Client: The target is a chemotaxis phosphatase CheX-like domain-containing protein from Spirochaetota.

Target sequence: MKAEYANVFIRSAVHVFKKELNINMSRQSLIKKNAPIPGLPVCIILGITGHVRGQVVYSLDKSFAQDITHAMLPNKLPHELKKYINSAVGEIGNMITGQASIELAGQDKIINLTPPAVFTGDQMVVDFLEMPTVSLRLLSEMGMLEINIAIMEEVL

Starting minibinder sequence: MDRNDKLVEFAEELFEEHPEDGDYRVEIDEEDDDYDTVTLYDPNGKELKKATIDADLKLEIVR

Modelled complex:
């Protein structure tokens, strides 16, 4: 997978977390992963088609998902946030992937996104079915975001 | 190209040098404004290689 793709997602995630949530993401780890990949308890999946194709999976702990949701909805009480968690983390995934796709498209290229799908559970596993995959780990004081990138340039 | 872009490129080259199975990991540590440290670990957590990159994008293998 091209290093350019990893860099685009790093920049997009840092920007979205700072702009929308006032959360500073720092420290980066890259992991060459063999599928299937263990998922953290909250996973957000988006599909990408067009000039590039594949999937991006964001994963994070429940506590970080709660903190993200609180940052998006600061006027809600803690016990009220539970019902908004899936929509909040789905929107964050959509913002990051949307920002990244704009950079990947440049001028006159077409990239489309699927709506985000949010999965929650323990011991989830993600399988990208032979797609070359890299995982990015971005850290904040509130938690870690793992971005699993399985995308490639469309051949032709 | 900034220093982050160069570090990610170097990480991908390190992964290509280790095609065998297992989760190879690259950690990027920001030491200060002058340089970053890049460390390659094998799937068992053993350090295999360490490098630095400075503000001029000069990459230097430490071990």
């Amino acid at each position: 997978m091209k290093a350019e793709y990893a860099n685009v997602f790093i920049r997009s995630a840092v920007h979205v977390f700072k702009k929308e949530l006032n959360i500073n993401m720092s420290r980066q780890s890259l992991i060459k992963k063999n599928a299937p990949i263990p998922g953290l308890p909250v996973c957000i999946i988006l599909g990408i088609t067009g000039h590039v194709r594949g999937q991006v999976v964001y994963s994070l702990d429940k506590s970080f998902a709660q903190d993200i949701t609180h940052a998006m909805l600061p006027n809600k009480l803690p016990h009220e946030l539970k019902k908004y968690i899936n929509s909040a983390v789905g929107e964050i995934g959509n913002m990051i992937t949307g920002q990244a796709s704009i950079e990947l498209a440049g001028q006159d290229k077409i990239i489309n996104l699927t709506p985000p799908a949010v999965f929650t559970g323990d011991q989830m596993v993600v399988d990208f079915l032979e797609m070359p995959t890299v995982s990015l780990r971005l850290l904040s004081e509130m938690g870690m975001l793992e971005i699993n990138i399985a995308i490639m340039e469309e051949v032709l | 190209m900034d220093r982050n872009d160069k570090l990610v490129e170097f990480a991908e080259e390190l992964f290509e040098e280790h095609p065998e199975d297992g989760d190879y990991r690259v950690e990027i540590d920001e030491e200060d404004d002058d340089y970053d440290t890049v460390t390659l670990y094998d799937p068992n957590g053993k350090e295999l290689k360490k490098a630095t990159i400075d503000a001029d994008l000069k990459l230097e293998i430490v071990r």

Consultant: Every structure and binding change here is a computed prediction, not a measurement.

Client: Is Glu16Asp in the binder a good idea or a bad idea for binding?

Consultant: Neither, really. Predicted binding holds steady, so the starting design remains the parent. Position 16 is on the binder's first helix, and neither acidic side chain keeps in contact with the target.

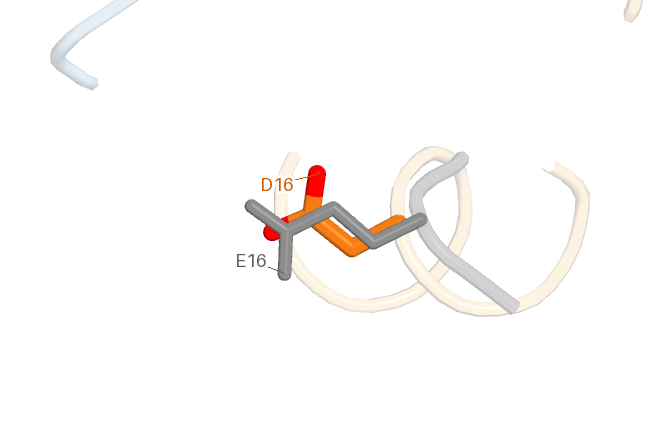
Close-up of Glu16Asp, with the old side chain gray and the new one orange; target residues, blue when shown, are too distant to appear. These views use one predicted model apiece and draw its polar contacts as dashes; the text follows the consensus of the predictions, so the two can differ.

Client: Relative to the parent, is the Glu27Asp variant a tighter or a looser binder?

Consultant: Tighter, by prediction, and it becomes the parent. On the binder's first strand, both residues hydrogen-bond to target Ser29. The shorter aspartate may hold that bond with less loss of flexibility, though the contacts themselves show no difference.

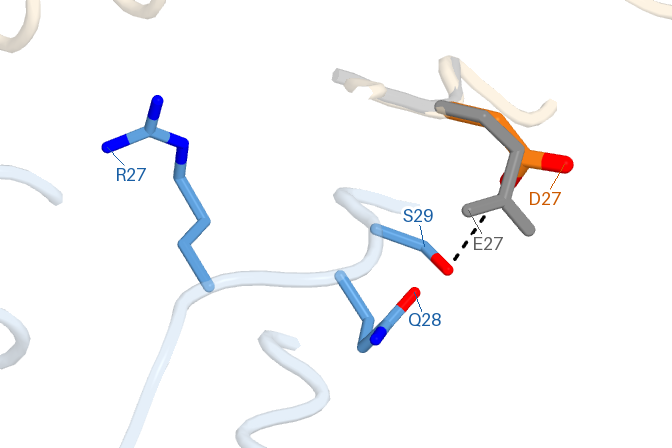
Glu27Asp beside target Arg27, Gln28 and Ser29.

Client: Would Leu7Asn + Ala11Val + Asp21Glu count as affinity maturation?

Consultant: No, it sharply erodes predicted affinity. In the parent, helix residues Leu7 and Ala11 graze target Arg27 and Leu30 respectively, and loop residue Asp21 brushes target Asn34. The variant cannot be placed reliably on the target, and no single substitution can be blamed.

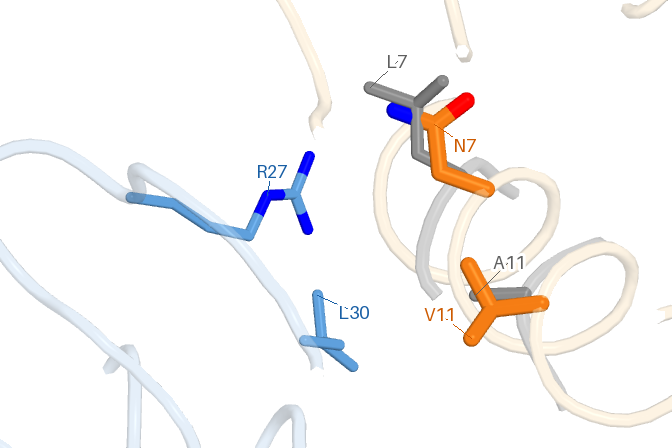
Ala11Val and Leu7Asn with target Arg27 and Leu30.

Client: Up, down or flat: how does Glu12Phe affect binding?

Consultant: Up, by a large predicted margin, making this the new parent. The glutamate on the binder's helix rests only against target Ala3. Phenylalanine reaches target Met1, Lys2, Ala3, Ala6, Leu30 and Val134, so its ring probably covers a largely nonpolar patch that suits a carboxylate poorly. Binder Asp36 also gains a salt bridge to target Arg27.

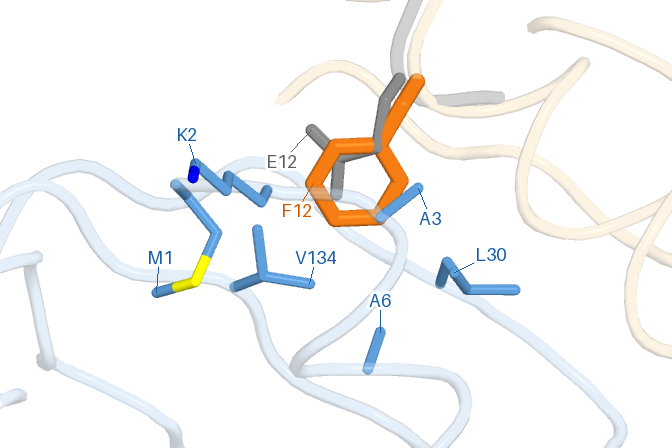
Glu12Phe among target Met1, Lys2, Ala3, Ala6, Leu30 and Val134.

Client: What affinity change is expected for Leu7Asn + Phe12Leu + Val26Ile?

Consultant: A large predicted decrease. Of the ring's partners, binder Leu12 retains only target Ala3. Binder Asn7 still skims target Arg27, and binder Ile26 keeps the backbone pairing with target Leu30. The binder's Gly22 and Asp23 also lose polar links to the target's Lys33–Asn34 stretch. Reduced packing at position 12 is a plausible cause, but it is not isolated.

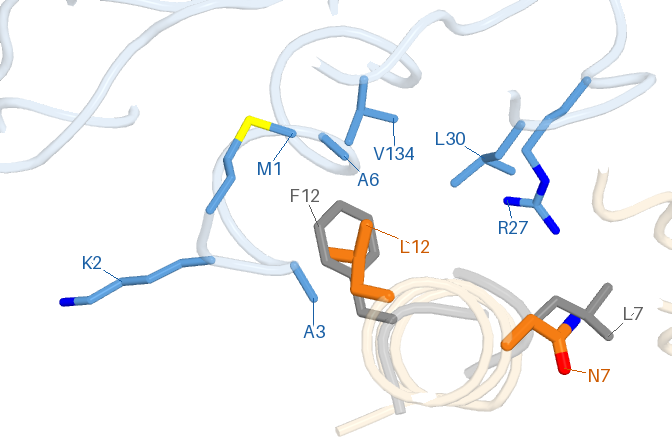
Phe12Leu and Leu7Asn with target residues including Ala3, Arg27, Leu30 and Val134.

Client: Asp5Glu + Ala11Gly + Asp27Asn: good idea or bad idea?

Consultant: Bad idea; modelled binding drops. Binder Glu5, on the helix, preserves the packing against target Asn7 and the salt bridge to target Arg11. Binder Gly11 only brushes target Leu30, as alanine does, while binder Asn27 loses the hydrogen bond to target Ser29. That loss could contribute, as could glycine's tendency to destabilize helices.

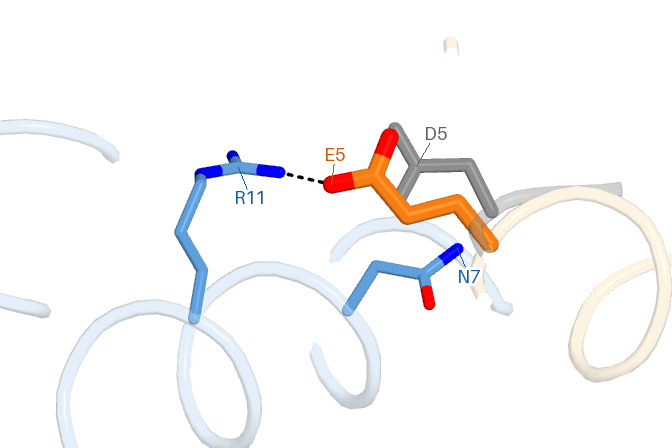
Asp5Glu beside target Asn7 and Arg11.

Client: Does Asp5Thr bind more tightly or more loosely than the parent?

Consultant: Neither; predicted affinity roughly matches, and the parent stays. Threonine still lies against target Asn7 but gives up the salt bridge to target Arg11. The bridge from binder Asp36 to target Arg27 goes too. These charge pairs apparently add little, perhaps because water competes for them.

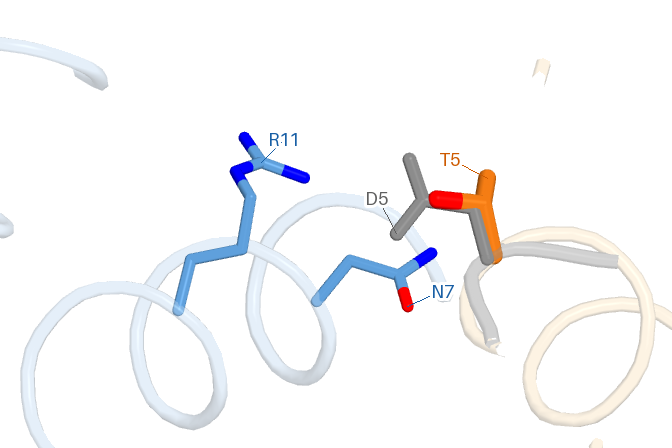
Asp5Thr with target Asn7 and Arg11.

Client: Would Asp5Ala + Asp23Glu + Asp27Lys mature affinity?

Consultant: No, it erodes computed affinity. Binder Ala5 loses the bridge to target Arg11 and hardly reaches target Asn7. In the binder's loop, Glu23 stays against target Lys33 but lacks aspartate's salt bridge to it and hydrogen bond to target Asn34. Binder Lys27 drops the bond to target Ser29, and binder Arg25 now sits near the like-charged target Arg137. Any of these could contribute.

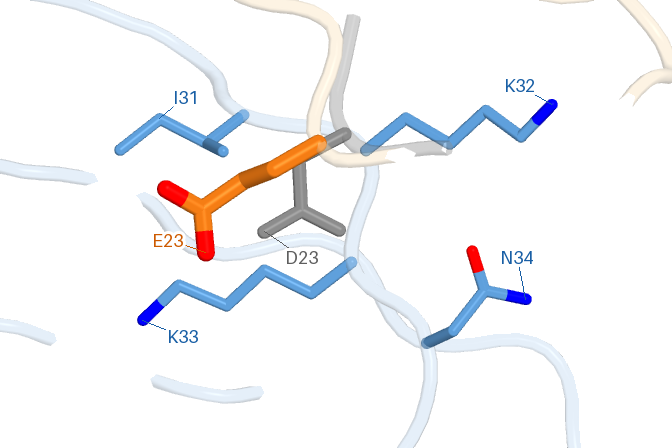
Asp23Glu alongside target Ile31, Lys32, Lys33 and Asn34.

Client: Does binding go up, go down or stay flat with Glu20Gln?

Consultant: Flat, in the prediction, so the parent is unchanged. This binder loop position trades a backbone hydrogen bond with target Lys32 for glancing contact with target Lys32 and Asn34. Neither that bond nor the negative charge seems essential.

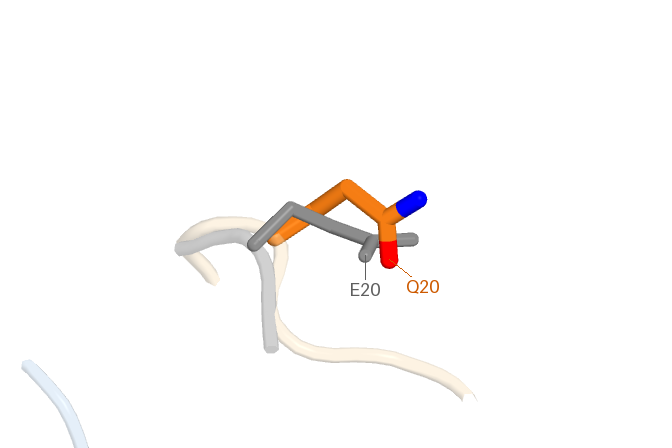
Glu20Gln, with no target residue near enough to draw.

Client: What is the expected affinity change for Phe15Asp?

Consultant: A steep predicted decrease. Phe15, on the binder's helix, lies across target Leu30, Ile31 and Lys32. With aspartate, no dependable bound arrangement emerges. The likely reason is that a small charged group cannot replace a broad nonpolar ring against this target strand.

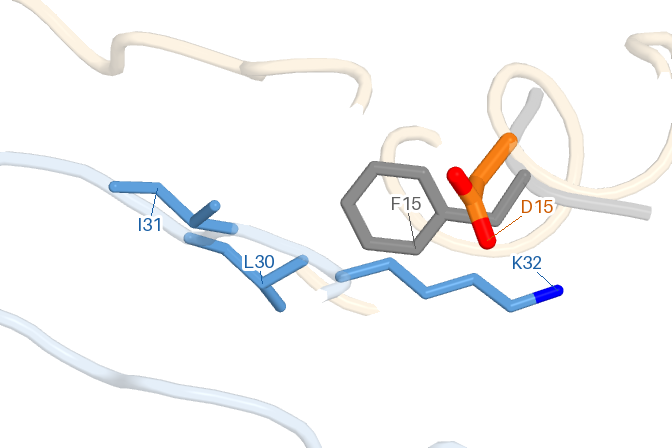
Phe15Asp facing target Leu30, Ile31 and Lys32.

Client: Is Leu7Phe a good or a bad idea?

Consultant: Neither; expected binding is about the same, and the parent keeps leucine. That leucine just grazes target Arg27, whereas phenylalanine settles against target Leu30, and binder Ile28 gains packing with target Gln28. The contacts do not explain why these additions bring no benefit.

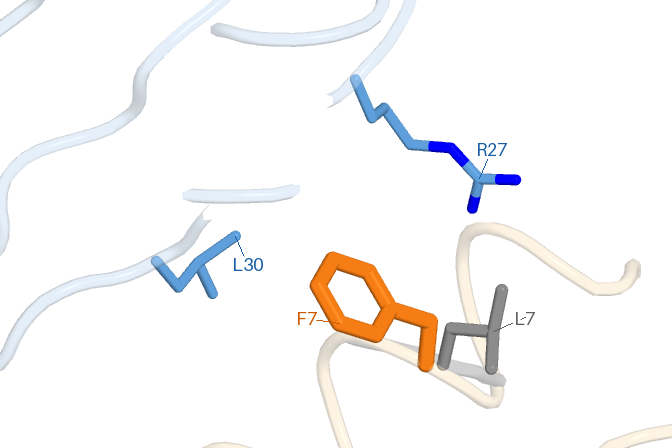
Leu7Phe near target Arg27 and Leu30.

Client: Is Glu9Asp + Phe12Tyr + Val26Ser tighter or looser than the parent?

Consultant: Much looser, as modelled. Binder Tyr12 keeps target Lys2, Ala3 and Leu30 but loses Met1, Ala6 and Val134. Binder position 9 remains peripheral, and binder Ser26 preserves the backbone bond to target Leu30. Tyrosine's hydroxyl may fit the nonpolar patch badly, and serine may support the strand less well than valine, but the effects cannot be separated.

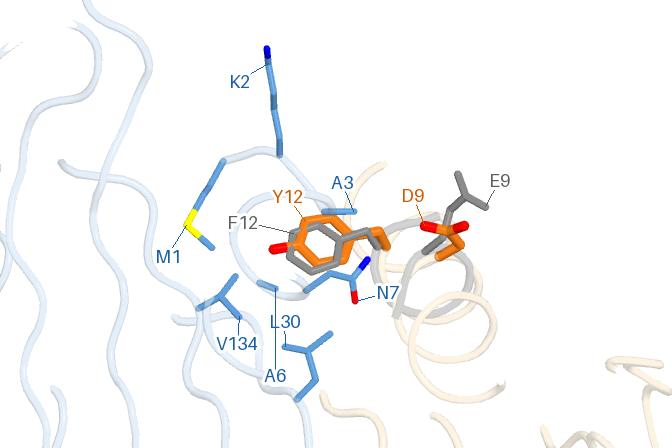
Phe12Tyr and Glu9Asp with target residues including Met1, Ala3, Asn7 and Leu30.

Client: Is Phe15Ser + Tyr24Phe + Asp27Asn an affinity-maturing change?

Consultant: No, predicted affinity falls heavily. In the parent, Phe15 covers target Leu30 through Lys32, Tyr24 pairs backbones with target Lys32, and Asp27 bonds to target Ser29. The variant's placement is too uncertain to assign contacts. Losing the ring at position 15 is a reasonable suspect given Phe15Asp, although the other substitutions may share the blame.

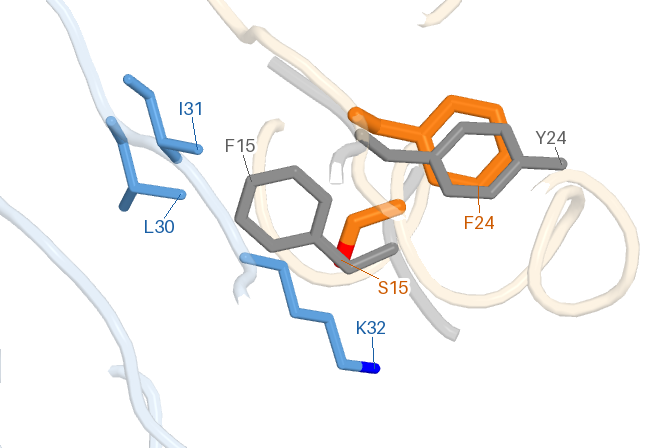
Tyr24Phe and Phe15Ser beside target Leu30, Ile31 and Lys32.

Client: Up, down or flat for Asn4Ser?

Consultant: Up, according to the prediction, and this becomes the parent. Early in the binder's helix, serine keeps asparagine's hydrogen bond to target Arg27 without packing against it. Binder Ile28 gains contact with target Leu30, while binder Asp23 and Asp36 lose polar links to target Asn34 and Arg27 respectively. The smaller residue may let the binder settle better, but this mixed picture gives no clear cause.

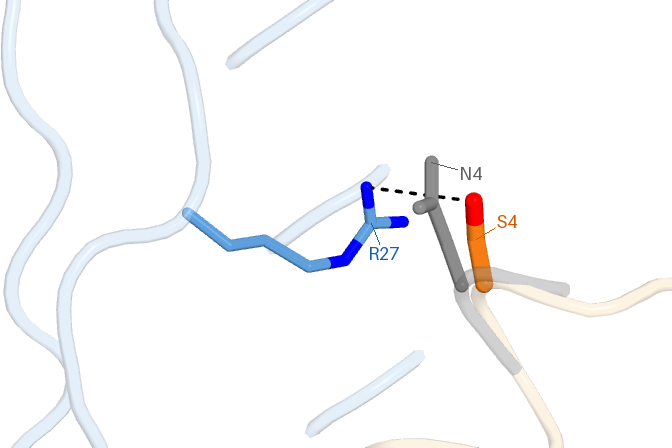
Asn4Ser next to target Arg27.

Client: What change in affinity should I expect from Glu9Gln + Phe15Lys + Glu20Asp?

Consultant: A large computed decrease. The parent's Glu9 skims target Ala3, its Phe15 rests on target Leu30 through Lys32, and its Glu20 makes a backbone hydrogen bond with target Lys32. The variant has no trustworthy docked position. Nothing is isolated here, but every variant with a polar replacement for Phe15 behaves this way.

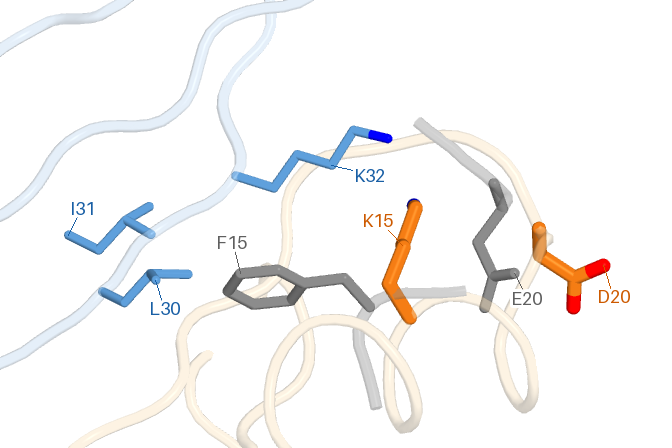
Phe15Lys and Glu20Asp with target Leu30, Ile31 and Lys32.

Client: Asp23Glu + Tyr24Trp + Asp36Trp: good idea or bad idea?

Consultant: Good idea; predicted affinity rises, and all three enter the parent. Binder Glu23 loses the salt bridge to target Lys33 but lies against both it and target Ile31. Binder Trp24 keeps the backbone bond to target Lys32 and adds packing there. On the binder's second strand, Trp36 leans on target Arg27, where the parent's aspartate has no lasting contact. A backbone bond to target Lys32 also appears at binder Phe15 and disappears at binder Glu20. Broad rings against the long lysine and arginine side chains may explain the gain, though no substitution earns the credit alone.

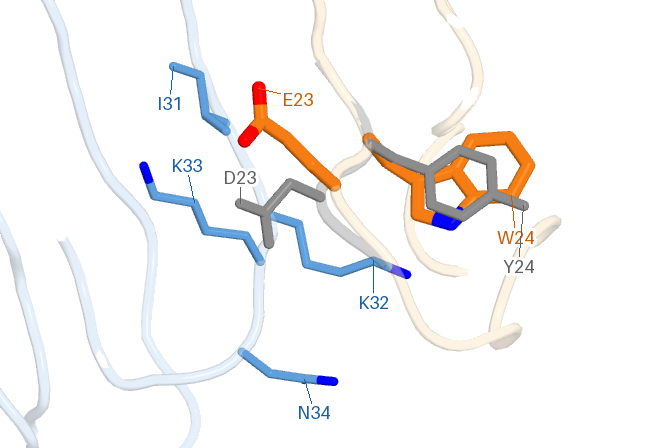
Asp23Glu and Tyr24Trp alongside target Ile31, Lys32, Lys33 and Asn34.

Client: Compared with the parent, is Glu20Phe tighter or looser?

Consultant: Far looser, by prediction. The binder's glutamate only brushes target Lys32, and phenylalanine finds no stable partner. Meanwhile, binder Trp24 and Trp36 lose their packing against target Lys32 and Arg27 respectively. Since glutamine is tolerated in an earlier parent, the trouble may be a bulky nonpolar group disturbing the loop, more than the missing charge.

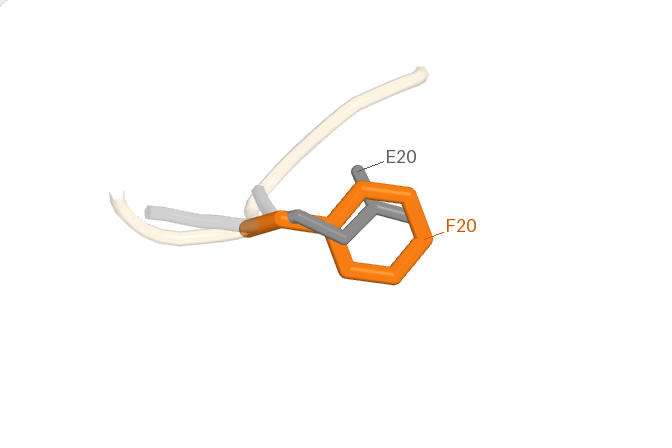
Glu20Phe, with no target residue within drawing distance.

Client: Would Asp21Pro be considered affinity-maturing?

Consultant: No, modelled affinity stays flat, and the parent is retained. Either residue makes only marginal contact with target Asn34, and this spot in the binder's loop appears to accept proline's restricted backbone.

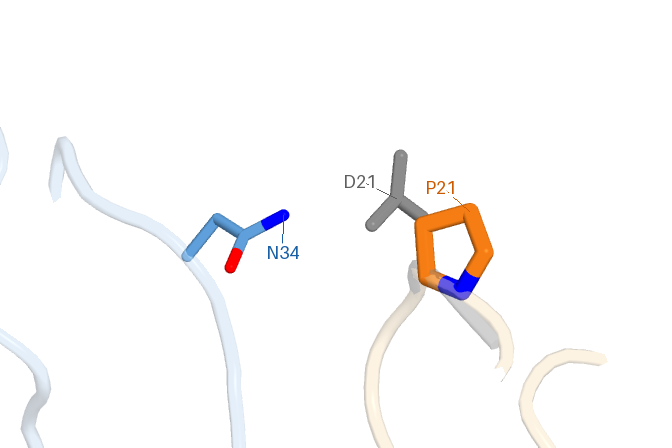
Asp21Pro near target Asn34.

Client: Which design is best overall?

Consultant: The one carrying Asn4Ser + Glu12Phe + Asp23Glu + Tyr24Trp + Glu27Asp + Asp36Trp. It is predicted to bind far better than the starting design, and its interface is modelled with confidence.

Final sequence: MDRSDKLVEFAFELFEEHPEDGEWRVDIDEEDDDYWTVTLYDPNGKELKKATIDADLKLEIVR

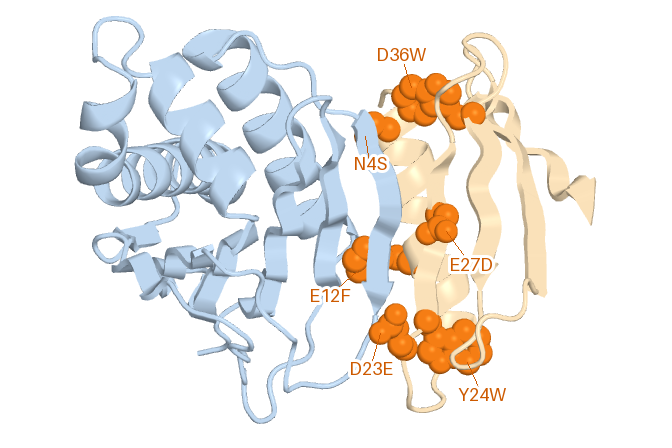
The whole final complex, with the target pale blue, the binder pale orange and side chains that differ from the start as orange spheres.

Client: What does this target want from a binder?

Consultant: The predictions favor a paired strand with a helix packed alongside. Binder positions 24, 26 and 28 form backbone hydrogen bonds with target Lys32, Leu30 and Gln28 respectively. From the helix, binder Phe12 covers the patch around target Ala3, Ala6, Leu30 and Val134, binder Phe15 covers target Leu30 through Lys32, and binder Val8 meets target Asn7 and Leu30. The phenylalanines have the strongest support from single substitutions.

Around that core, the predictions favor short polar residues at binder positions 4 and 27, serine and aspartate respectively, although Asp27 is not among the final design's main contacts. Binder Glu23, Trp24 and Trp36 are favored as a set, packing against target Ile31 through Lys33 and Arg27. The salt bridge from binder Asp5 to target Arg11 appears dispensable.

In the binder, the predictions argue against polar residues at position 15 and phenylalanine at position 20. Leucine or tyrosine at 12 and asparagine or lysine at 27 also look unfavorable, with less certainty, because they appear only alongside other substitutions.